# Mutational analysis of a nanobody designed against a bacterial Pleckstrin homology domain

The target was a Pleckstrin homology domain-containing protein from Bacillaceae.

Target sequence: MKRISSQSYFTVKRRIEWNKQYSVEVQHSLDLFEDKIVTSSQSFFLKDVFDLSYKPFSTGTGILYLHTNQGVFPFQIQSNPQDFIEAFRVLK

Starting nanobody, numbered sequentially along the chain: EVQLVESGGGLVQAGESLRLSCAASGSTSGIGIMGWYRQPPGKQREGVAAITADNTLIYAESVKGRFAISKANAKNTVYLQMNSLRPEDTAVYYCKVNKGGREYWGQGTQVTVSS

Folding the sequences together gives this model.
Amino acid sequence: MKRISSQSYFTVKRRIEWNKQYSVEVQHSLDLFEDKIVTSSQSFFLKDVFDLSYKPFSTGTGILYLHTNQGVFPFQIQSNPQDFIEAFRVLK
Amino acid sequence: EVQLVESGGGLVQAGESLRLSCAASGSTSGIGIMGWYRQPPGKQREGVAAITADNTLIYAESVKGRFAISKANAKNTVYLQMNSLRPEDTAVYYCKVNKGGREYWGQGTQVTVSS
Repeated sequence: MKRISSQSYFTVKRRIEWNKQYSVEVQHSLDLFEDKIVTSSQSFFLKDVFDLSYKPFSTGTGILYLHTNQGVFPFQIQSNPQDFIEAFRVLK
Repeated sequence: EVQLVESGGGLVQAGESLRLSCAASGSTSGIGIMGWYRQPPGKQREGVAAITADNTLIYAESVKGRFAISKANAKNTVYLQMNSLRPEDTAVYYCKVNKGGREYWGQGTQVTVSS
């Protein structure tokens, strides 16, 4: 099955080393297919994703929300999701 | 800033074909996804087809197998070939591009399909 569009997102992992706490950003992708959206941890059937919304914080950063039958899932992003959302909208 | 001009609309009989063109001008570097939307009489605007910057083709289910989107990169032009037209394809067709977090829309071209 061909990936139609991809959106990078990150999670923050806390580490304690050398008696210091620090944060590491771990990169992932949301991958859009004709029938699903795949995240690093789960898949959503496209029919179960009602909408995508984006709350920007600054240039290209913000939160992308997947509105699904399982609730709303937030994804921290550092690149503009414009084309990812557009591809989703044409598919629906 | 990007300006879009659609052309190719008209009145046709069911089963016939039309080819729409959308020429982009102005600051066309950095254009992302390019596509077509339509607004049927009395209904909300809906997506028809799109082509991503990496040339992946996307179609709404209602037009899949009948419509084909393509682009001519050297001309900054996107095309919509519409085959096997049906009366329910009657709508104003709009070209749309994304650039720099903004959406740019054409003025629209009317497609009317009579039975």

Every structure and binding outcome described here was predicted by computation rather than measured.

## Round 1: L57P and N98L

The binder's Leu57 in CDR2 and Asn98 in CDR3 were mutated together. Neither had assignable contacts, since the starting nanobody could not be placed reliably on the target. Following L57P and N98L, the predicted complex was more stable, and this variant became the reference, the design to beat. Leu98 packed against the target's helical Gln82 and Glu86, while Pro57 made no consistent contact. Added packing or a stiffer CDR2 may have helped, but the effects could not be separated.

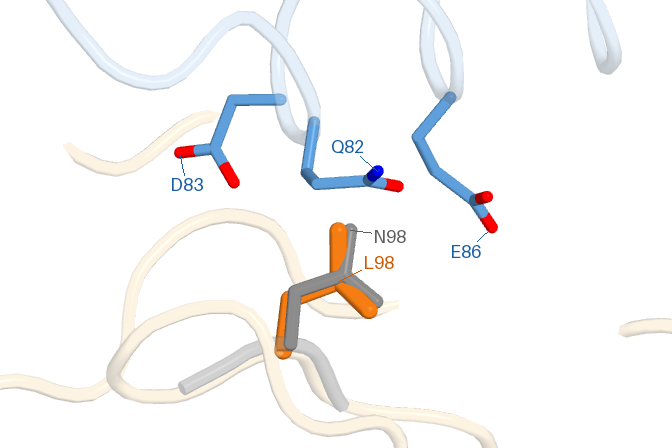
N98L beside the target's Gln82, Asp83 and Glu86, with the old side chain gray, the new one orange and target residues blue. Each close-up shows one of several predicted models, with close polar atoms joined by dashes; the discussion ignores those that don't recur across predictions.

## Round 2: N55D

Asn55, in the binder's CDR2, had no persistent contact with the target. Modelling indicated that N55D left the interface essentially intact, and the reference was kept. Asp55 also stayed clear of the target, which probably explains why the added charge mattered little.

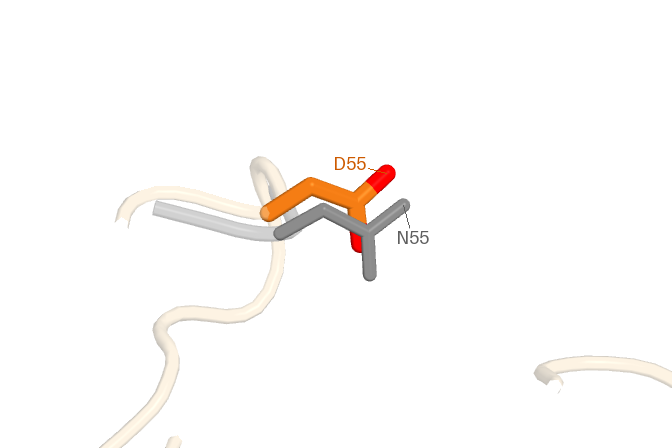
N55D, with no target residue near enough to be drawn.

## Round 3: I58F

The binder's Ile58, in CDR2, packed against a hydrophobic patch formed by the target's strand residue Ile4 and helical Ala87, Val90 and Leu91. Introducing I58F sharply decreased predicted affinity, and the mutation was discarded. No reliable binding arrangement remained. Phenylalanine is also hydrophobic, so its large, rigid ring probably fitted the patch poorly.

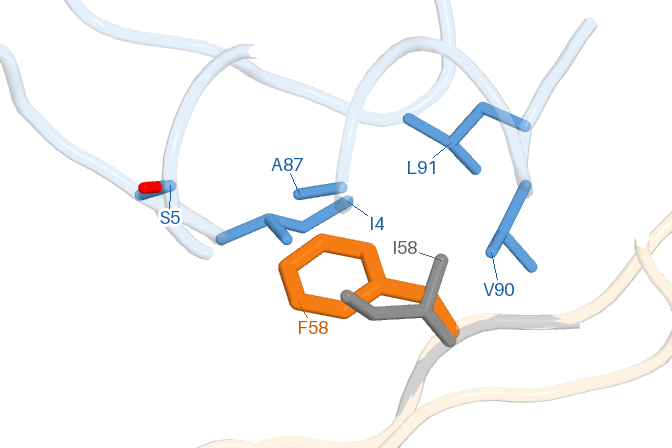
I58F overlaid on the earlier design's pose, near the target's Ile4, Ser5, Ala87, Val90 and Leu91.

## Round 4: T56I

Thr56, in the binder's CDR2, rested against the target's Lys2. Benchmarked against the reference, the T56I variant ranked higher for predicted binding and replaced it. Ile56 kept the Lys2 contact and also reached the target's Ile4. Isoleucine retains threonine's β-branching but is longer and nonpolar, which probably extended the hydrophobic packing beside the binder's Ile58.

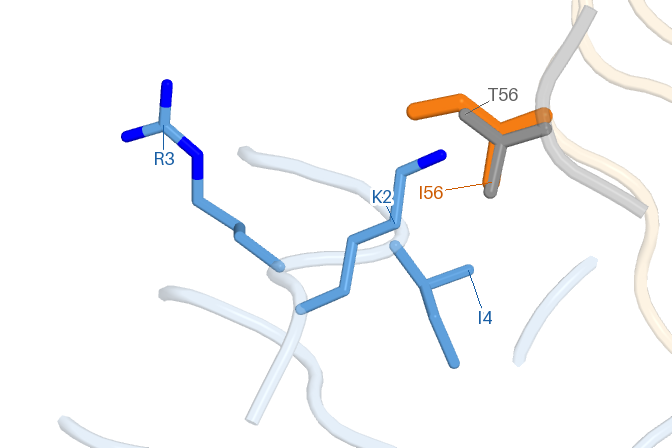
T56I beside the target's Lys2, Arg3 and Ile4.

## Round 5: A50L

The binder's Ala50, in CDR2, only grazed the target's Val90. Following A50L, the modelled complex was far less stable, so alanine was retained. The variant had no dependable placement on the target, suggesting that there was too little room for leucine against the helix.

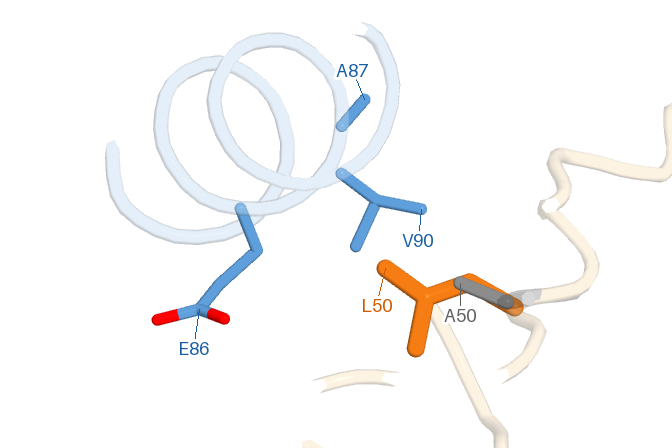
A50L near the target's Glu86, Ala87 and Val90.

## Round 6: K96P and E103D

In the binder's CDR3, Lys96 packed against the target's Glu86 and formed a salt bridge with it, while lying near the similarly charged Arg89. The binder's Glu103 sat near Glu86, another pairing of like charges. The model indicated that K96P with E103D greatly weakened the interface, and neither was kept. The binding mode became uncertain. Proline cannot form the salt bridge and may have distorted the backbone, although E103D could also have contributed.

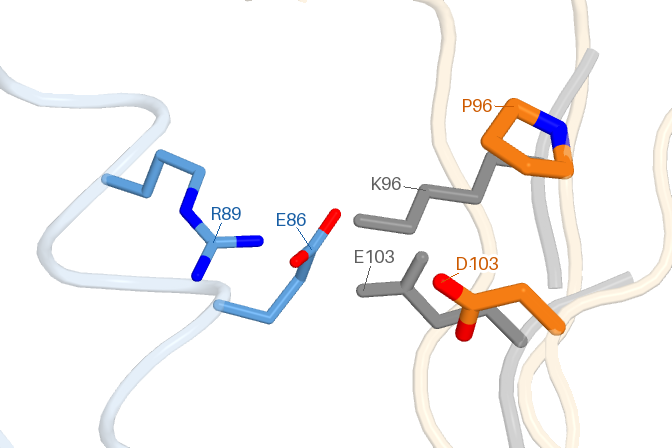
K96P and E103D overlaid on the earlier design's pose, with the target's Glu86 and Arg89.

## Round 7: L98T and G101V

In the binder's CDR3, Leu98 packed against the target's Gln82 and Glu86, and Gly101 brushed its Asn80 and Gln82. Introducing L98T and G101V decreased predicted affinity, so the reference stood. Thr98 kept both packing partners and hydrogen-bonded to the target's Asp83, while Val101 remained as peripheral as glycine. The binder's Glu103 gained a hydrogen bond to Gln82, but its Ile33 lost a backbone hydrogen bond to Asp83. That loss may have outweighed the gains, though it could not be assigned to either mutation.

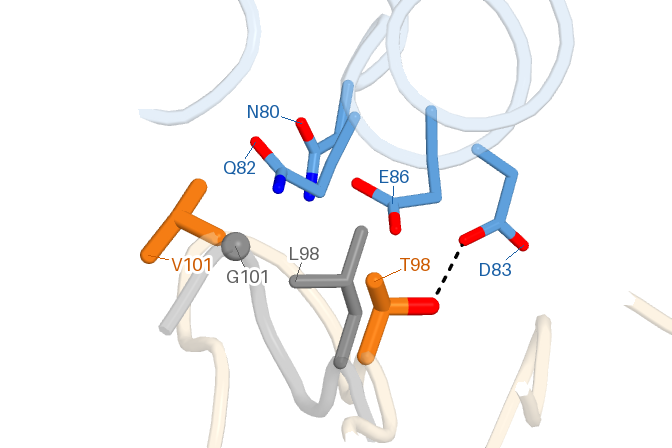
L98T and G101V beside the target's Asn80, Gln82, Asp83 and Glu86.

## Round 8: A53K

Ala53, in the binder's CDR2, made no lasting contact with the target. Compared with the reference, the A53K variant ranked higher for predicted binding and was carried forward. Lys53 made no lasting contact either, so the contacts did not explain the gain.

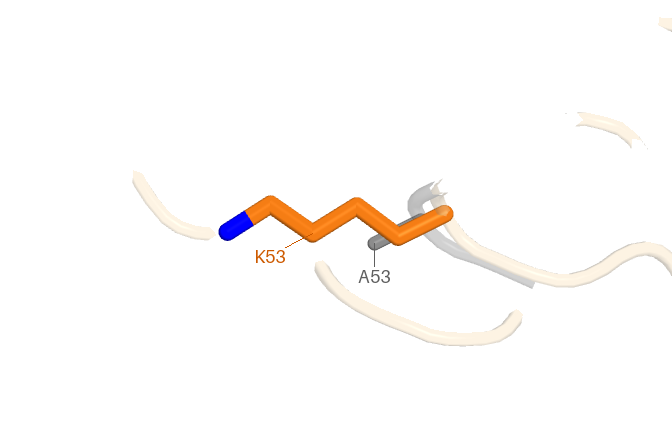
A53K, with no target residue within drawing range.

## Round 9: L98N

L98N restored the binder's original asparagine where leucine packed against the target's Gln82 and Glu86. Following this mutation, the predicted complex was about equally stable, and Leu98 was retained. Asn98 packed against Gln82 and hydrogen-bonded to Asp83, and the backbones of the binder's Gly101 and Arg102 bonded to Gln82. The binder's Ala50 lost its contact with Val90, and its Glu103 no longer lay near Glu86. Polar contacts apparently compensated for lost packing, so leucine was not essential in this background.

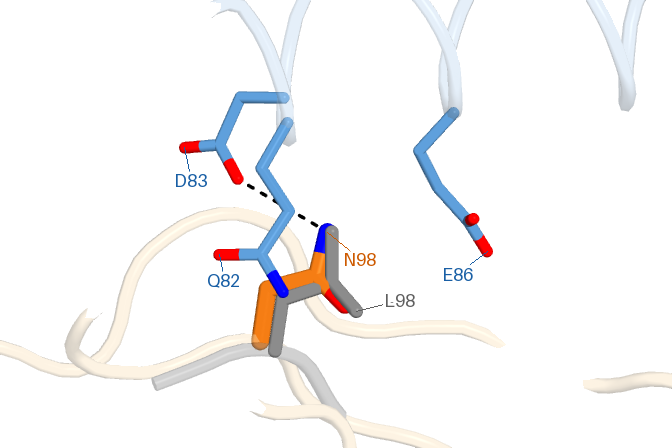
L98N beside the target's Gln82, Asp83 and Glu86.

## Round 10: I58D and G101A

The binder's Ile58 covered the target's Ile4, Ala87, Val90 and Leu91, while its Gly101 lightly touched Asn80 and Gln82. According to the model, I58D with G101A severely weakened the interface, and both were dropped. No convincing bound arrangement emerged. Burying a carboxylate against nonpolar side chains is costly, making I58D the likelier cause, although it was not tested alone.

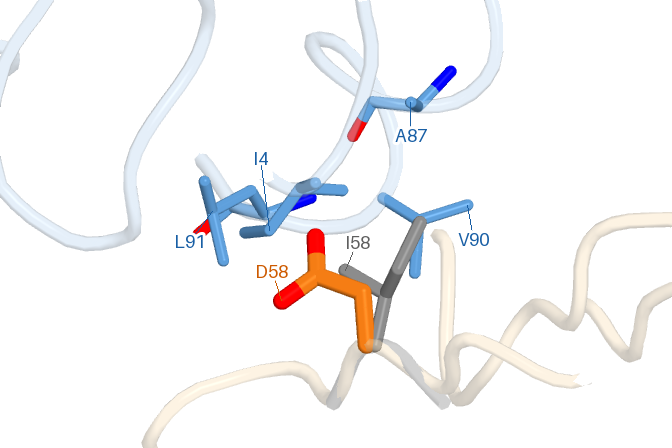
I58D overlaid on the earlier design's pose, with the target's Ile4, Ala87, Val90 and Leu91.

## Round 11: E103P

The binder's Glu103, in CDR3, now formed a salt bridge with the target's Arg89 but also lay near the negatively charged Glu86. Introducing E103P increased predicted affinity, and the variant became the reference. Pro103 had no consistent target contact. Relief of the repulsion, perhaps together with a stiffer loop, may have been worth more than the salt bridge.

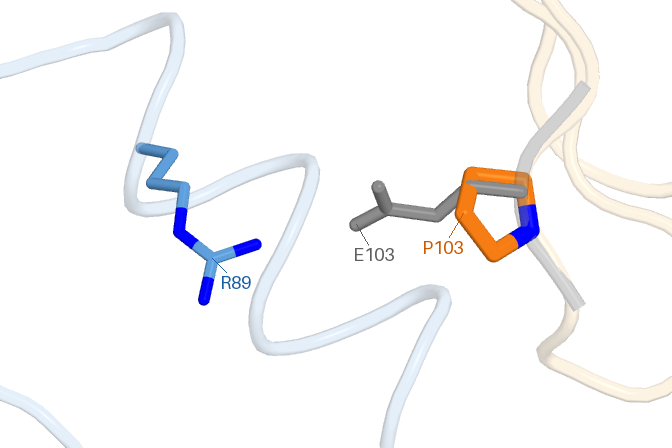
E103P near the target's Arg89.

## Round 12: A50T and I56L

In the binder's CDR2, Ala50 packed against the target's Val90, and Ile56 against its Lys2 and Ile4. Set against the reference, the A50T and I56L variant ranked far lower for predicted binding and was rejected. It could not be positioned with confidence. Crowding by threonine would be consistent with A50L, but the altered branching at position 56 might also have disturbed packing.

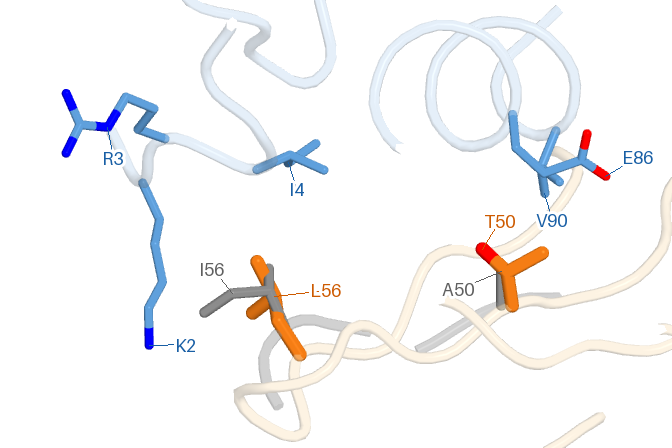
A50T and I56L with the target's Lys2, Arg3, Ile4, Glu86 and Val90.

## Round 13: L98S

By this point the binder's Leu98 packed against the target's Gln82, Asp83 and Glu86. Following L98S, the computed complex was much less stable, and leucine stayed. Ser98 hydrogen-bonded to Asp83 but provided no packing. The binder's Ala50 also lost contact with Val90, and its Lys96 was no longer near Arg89. Asparagine had combined a hydrogen bond to Asp83 with packing on Gln82, so serine was probably too small.

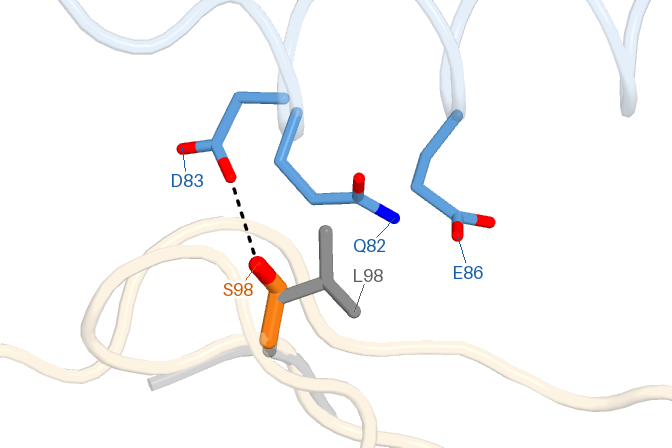
L98S beside the target's Gln82, Asp83 and Glu86.

## Round 14: I58D and L98T

The binder's Ile58 lay on the target's Ile4, Ala87, Val90 and Leu91, and its Leu98 on Gln82, Asp83 and Glu86. Modelling showed I58D with L98T greatly weakening the interface, so the reference was unchanged. The variant lacked a well-defined binding mode. Because an earlier Thr98 variant had kept one, whereas neither Asp58 variant did, the charge on the hydrophobic patch was the stronger suspect.

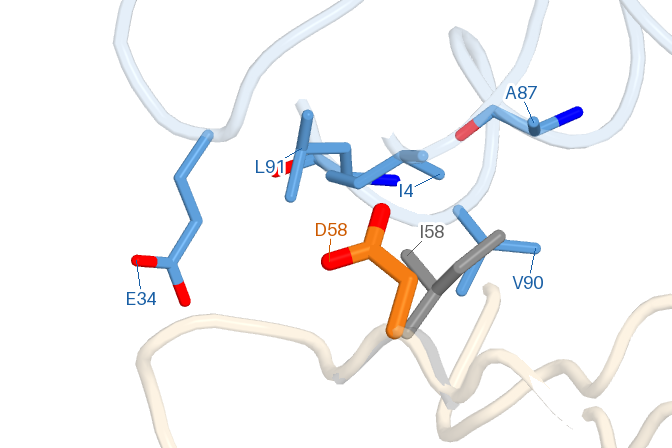
I58D overlaid on the earlier design's pose, with the target's Ile4, Glu34, Ala87, Val90 and Leu91.

## Round 15: G32P and I56L

The binder's Gly32, in CDR1, made marginal contact with the target's Asp83, while its Ile56 packed against Lys2 and Ile4. Introducing G32P and I56L greatly decreased predicted affinity, and neither was adopted. The placement on the target was unreliable. Proline may have distorted the backbone next to the binder's Ile33, a hydrogen-bonding partner of Asp83. However, I56L had now appeared in two unfavorable pairs and could also have been responsible.

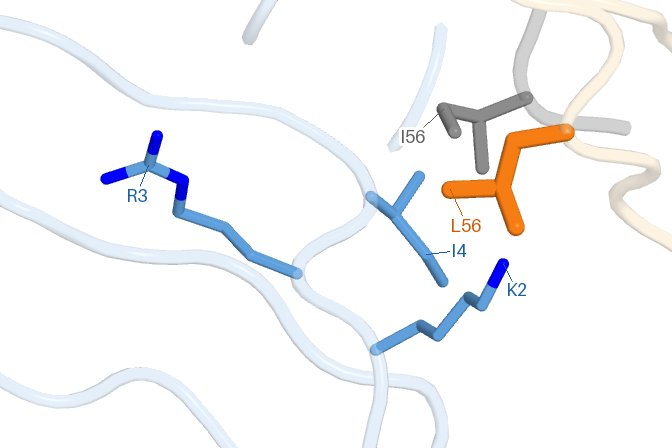
I56L beside the target's Lys2, Arg3 and Ile4.

## Round 16: L98K

L98K placed lysine where the binder's Leu98 packed against the target's Gln82, Asp83 and Glu86. Benchmarked against the reference, the variant ranked far lower for predicted binding and was set aside. No credible pose remained, despite the nearby acidic residues. Lysine may have been too long and flexible for the site, or too close to the binder's own Lys96.

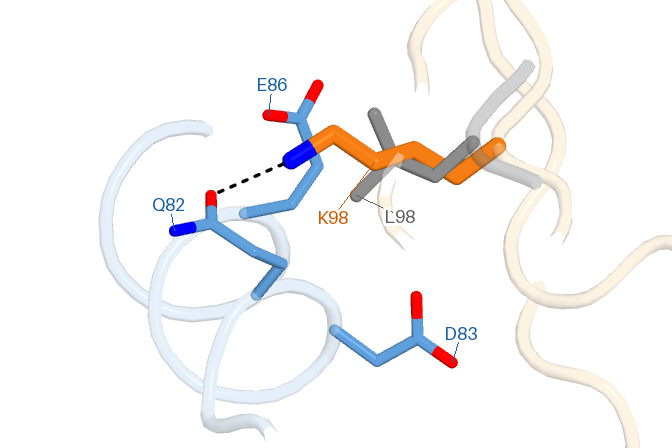
L98K beside the target's Gln82, Asp83 and Glu86.

## The resulting design

The best design came from round 11 and carried A53K, T56I, L57P, N98L and E103P. It ranked far above the starting nanobody for predicted binding, with a confidently modelled interface.

Final sequence: EVQLVESGGGLVQAGESLRLSCAASGSTSGIGIMGWYRQPPGKQREGVAAITKDNIPIYAESVKGRFAISKANAKNTVYLQMNSLRPEDTAVYYCKVLKGGRPYWGQGTQVTVSS

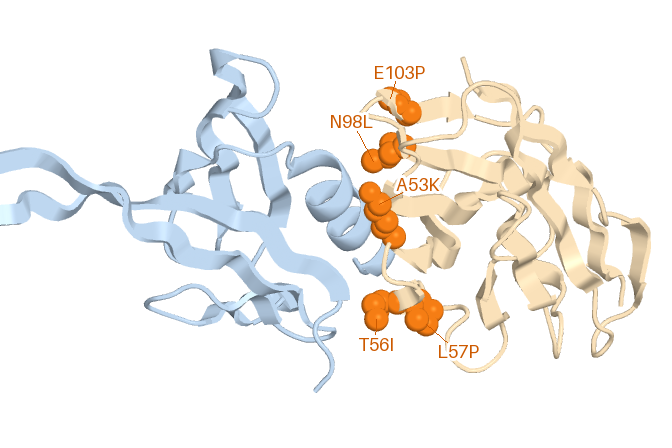
The whole final complex, with the target pale blue, the binder pale orange and side chains that differ from the start as orange spheres.

## What the target wants from a binder

The predictions favored close-fitting aliphatic side chains in CDR2: Ile58 on the target's Ile4, Ala87, Val90 and Leu91, Ile56 on its Lys2 and Ile4, and a small Ala50 against its Val90.

At the polar part of the target's helix, they favored a medium-sized residue at binder position 98, with leucine and asparagine comparable. The target's Glu86 received a salt bridge from the binder's Lys96 and a hydrogen bond from its framework Tyr37. The binder's Ile33 packed against Asp83, Glu86 and Ala87 and bonded to Asp83 through its backbone, while its framework Lys64 formed a salt bridge with the target's Glu34. Tyr37, Ile33 and Lys64 were never varied. Away from direct contact, the binder's Lys53 and Pro103 were preferred.

The predictions argued against phenylalanine at binder position 58, leucine at 50, and serine or lysine at 98. Aspartate at 58, proline at 32 or 96, threonine at 50 and leucine at 56 also warranted caution, although each was tested only alongside another mutation.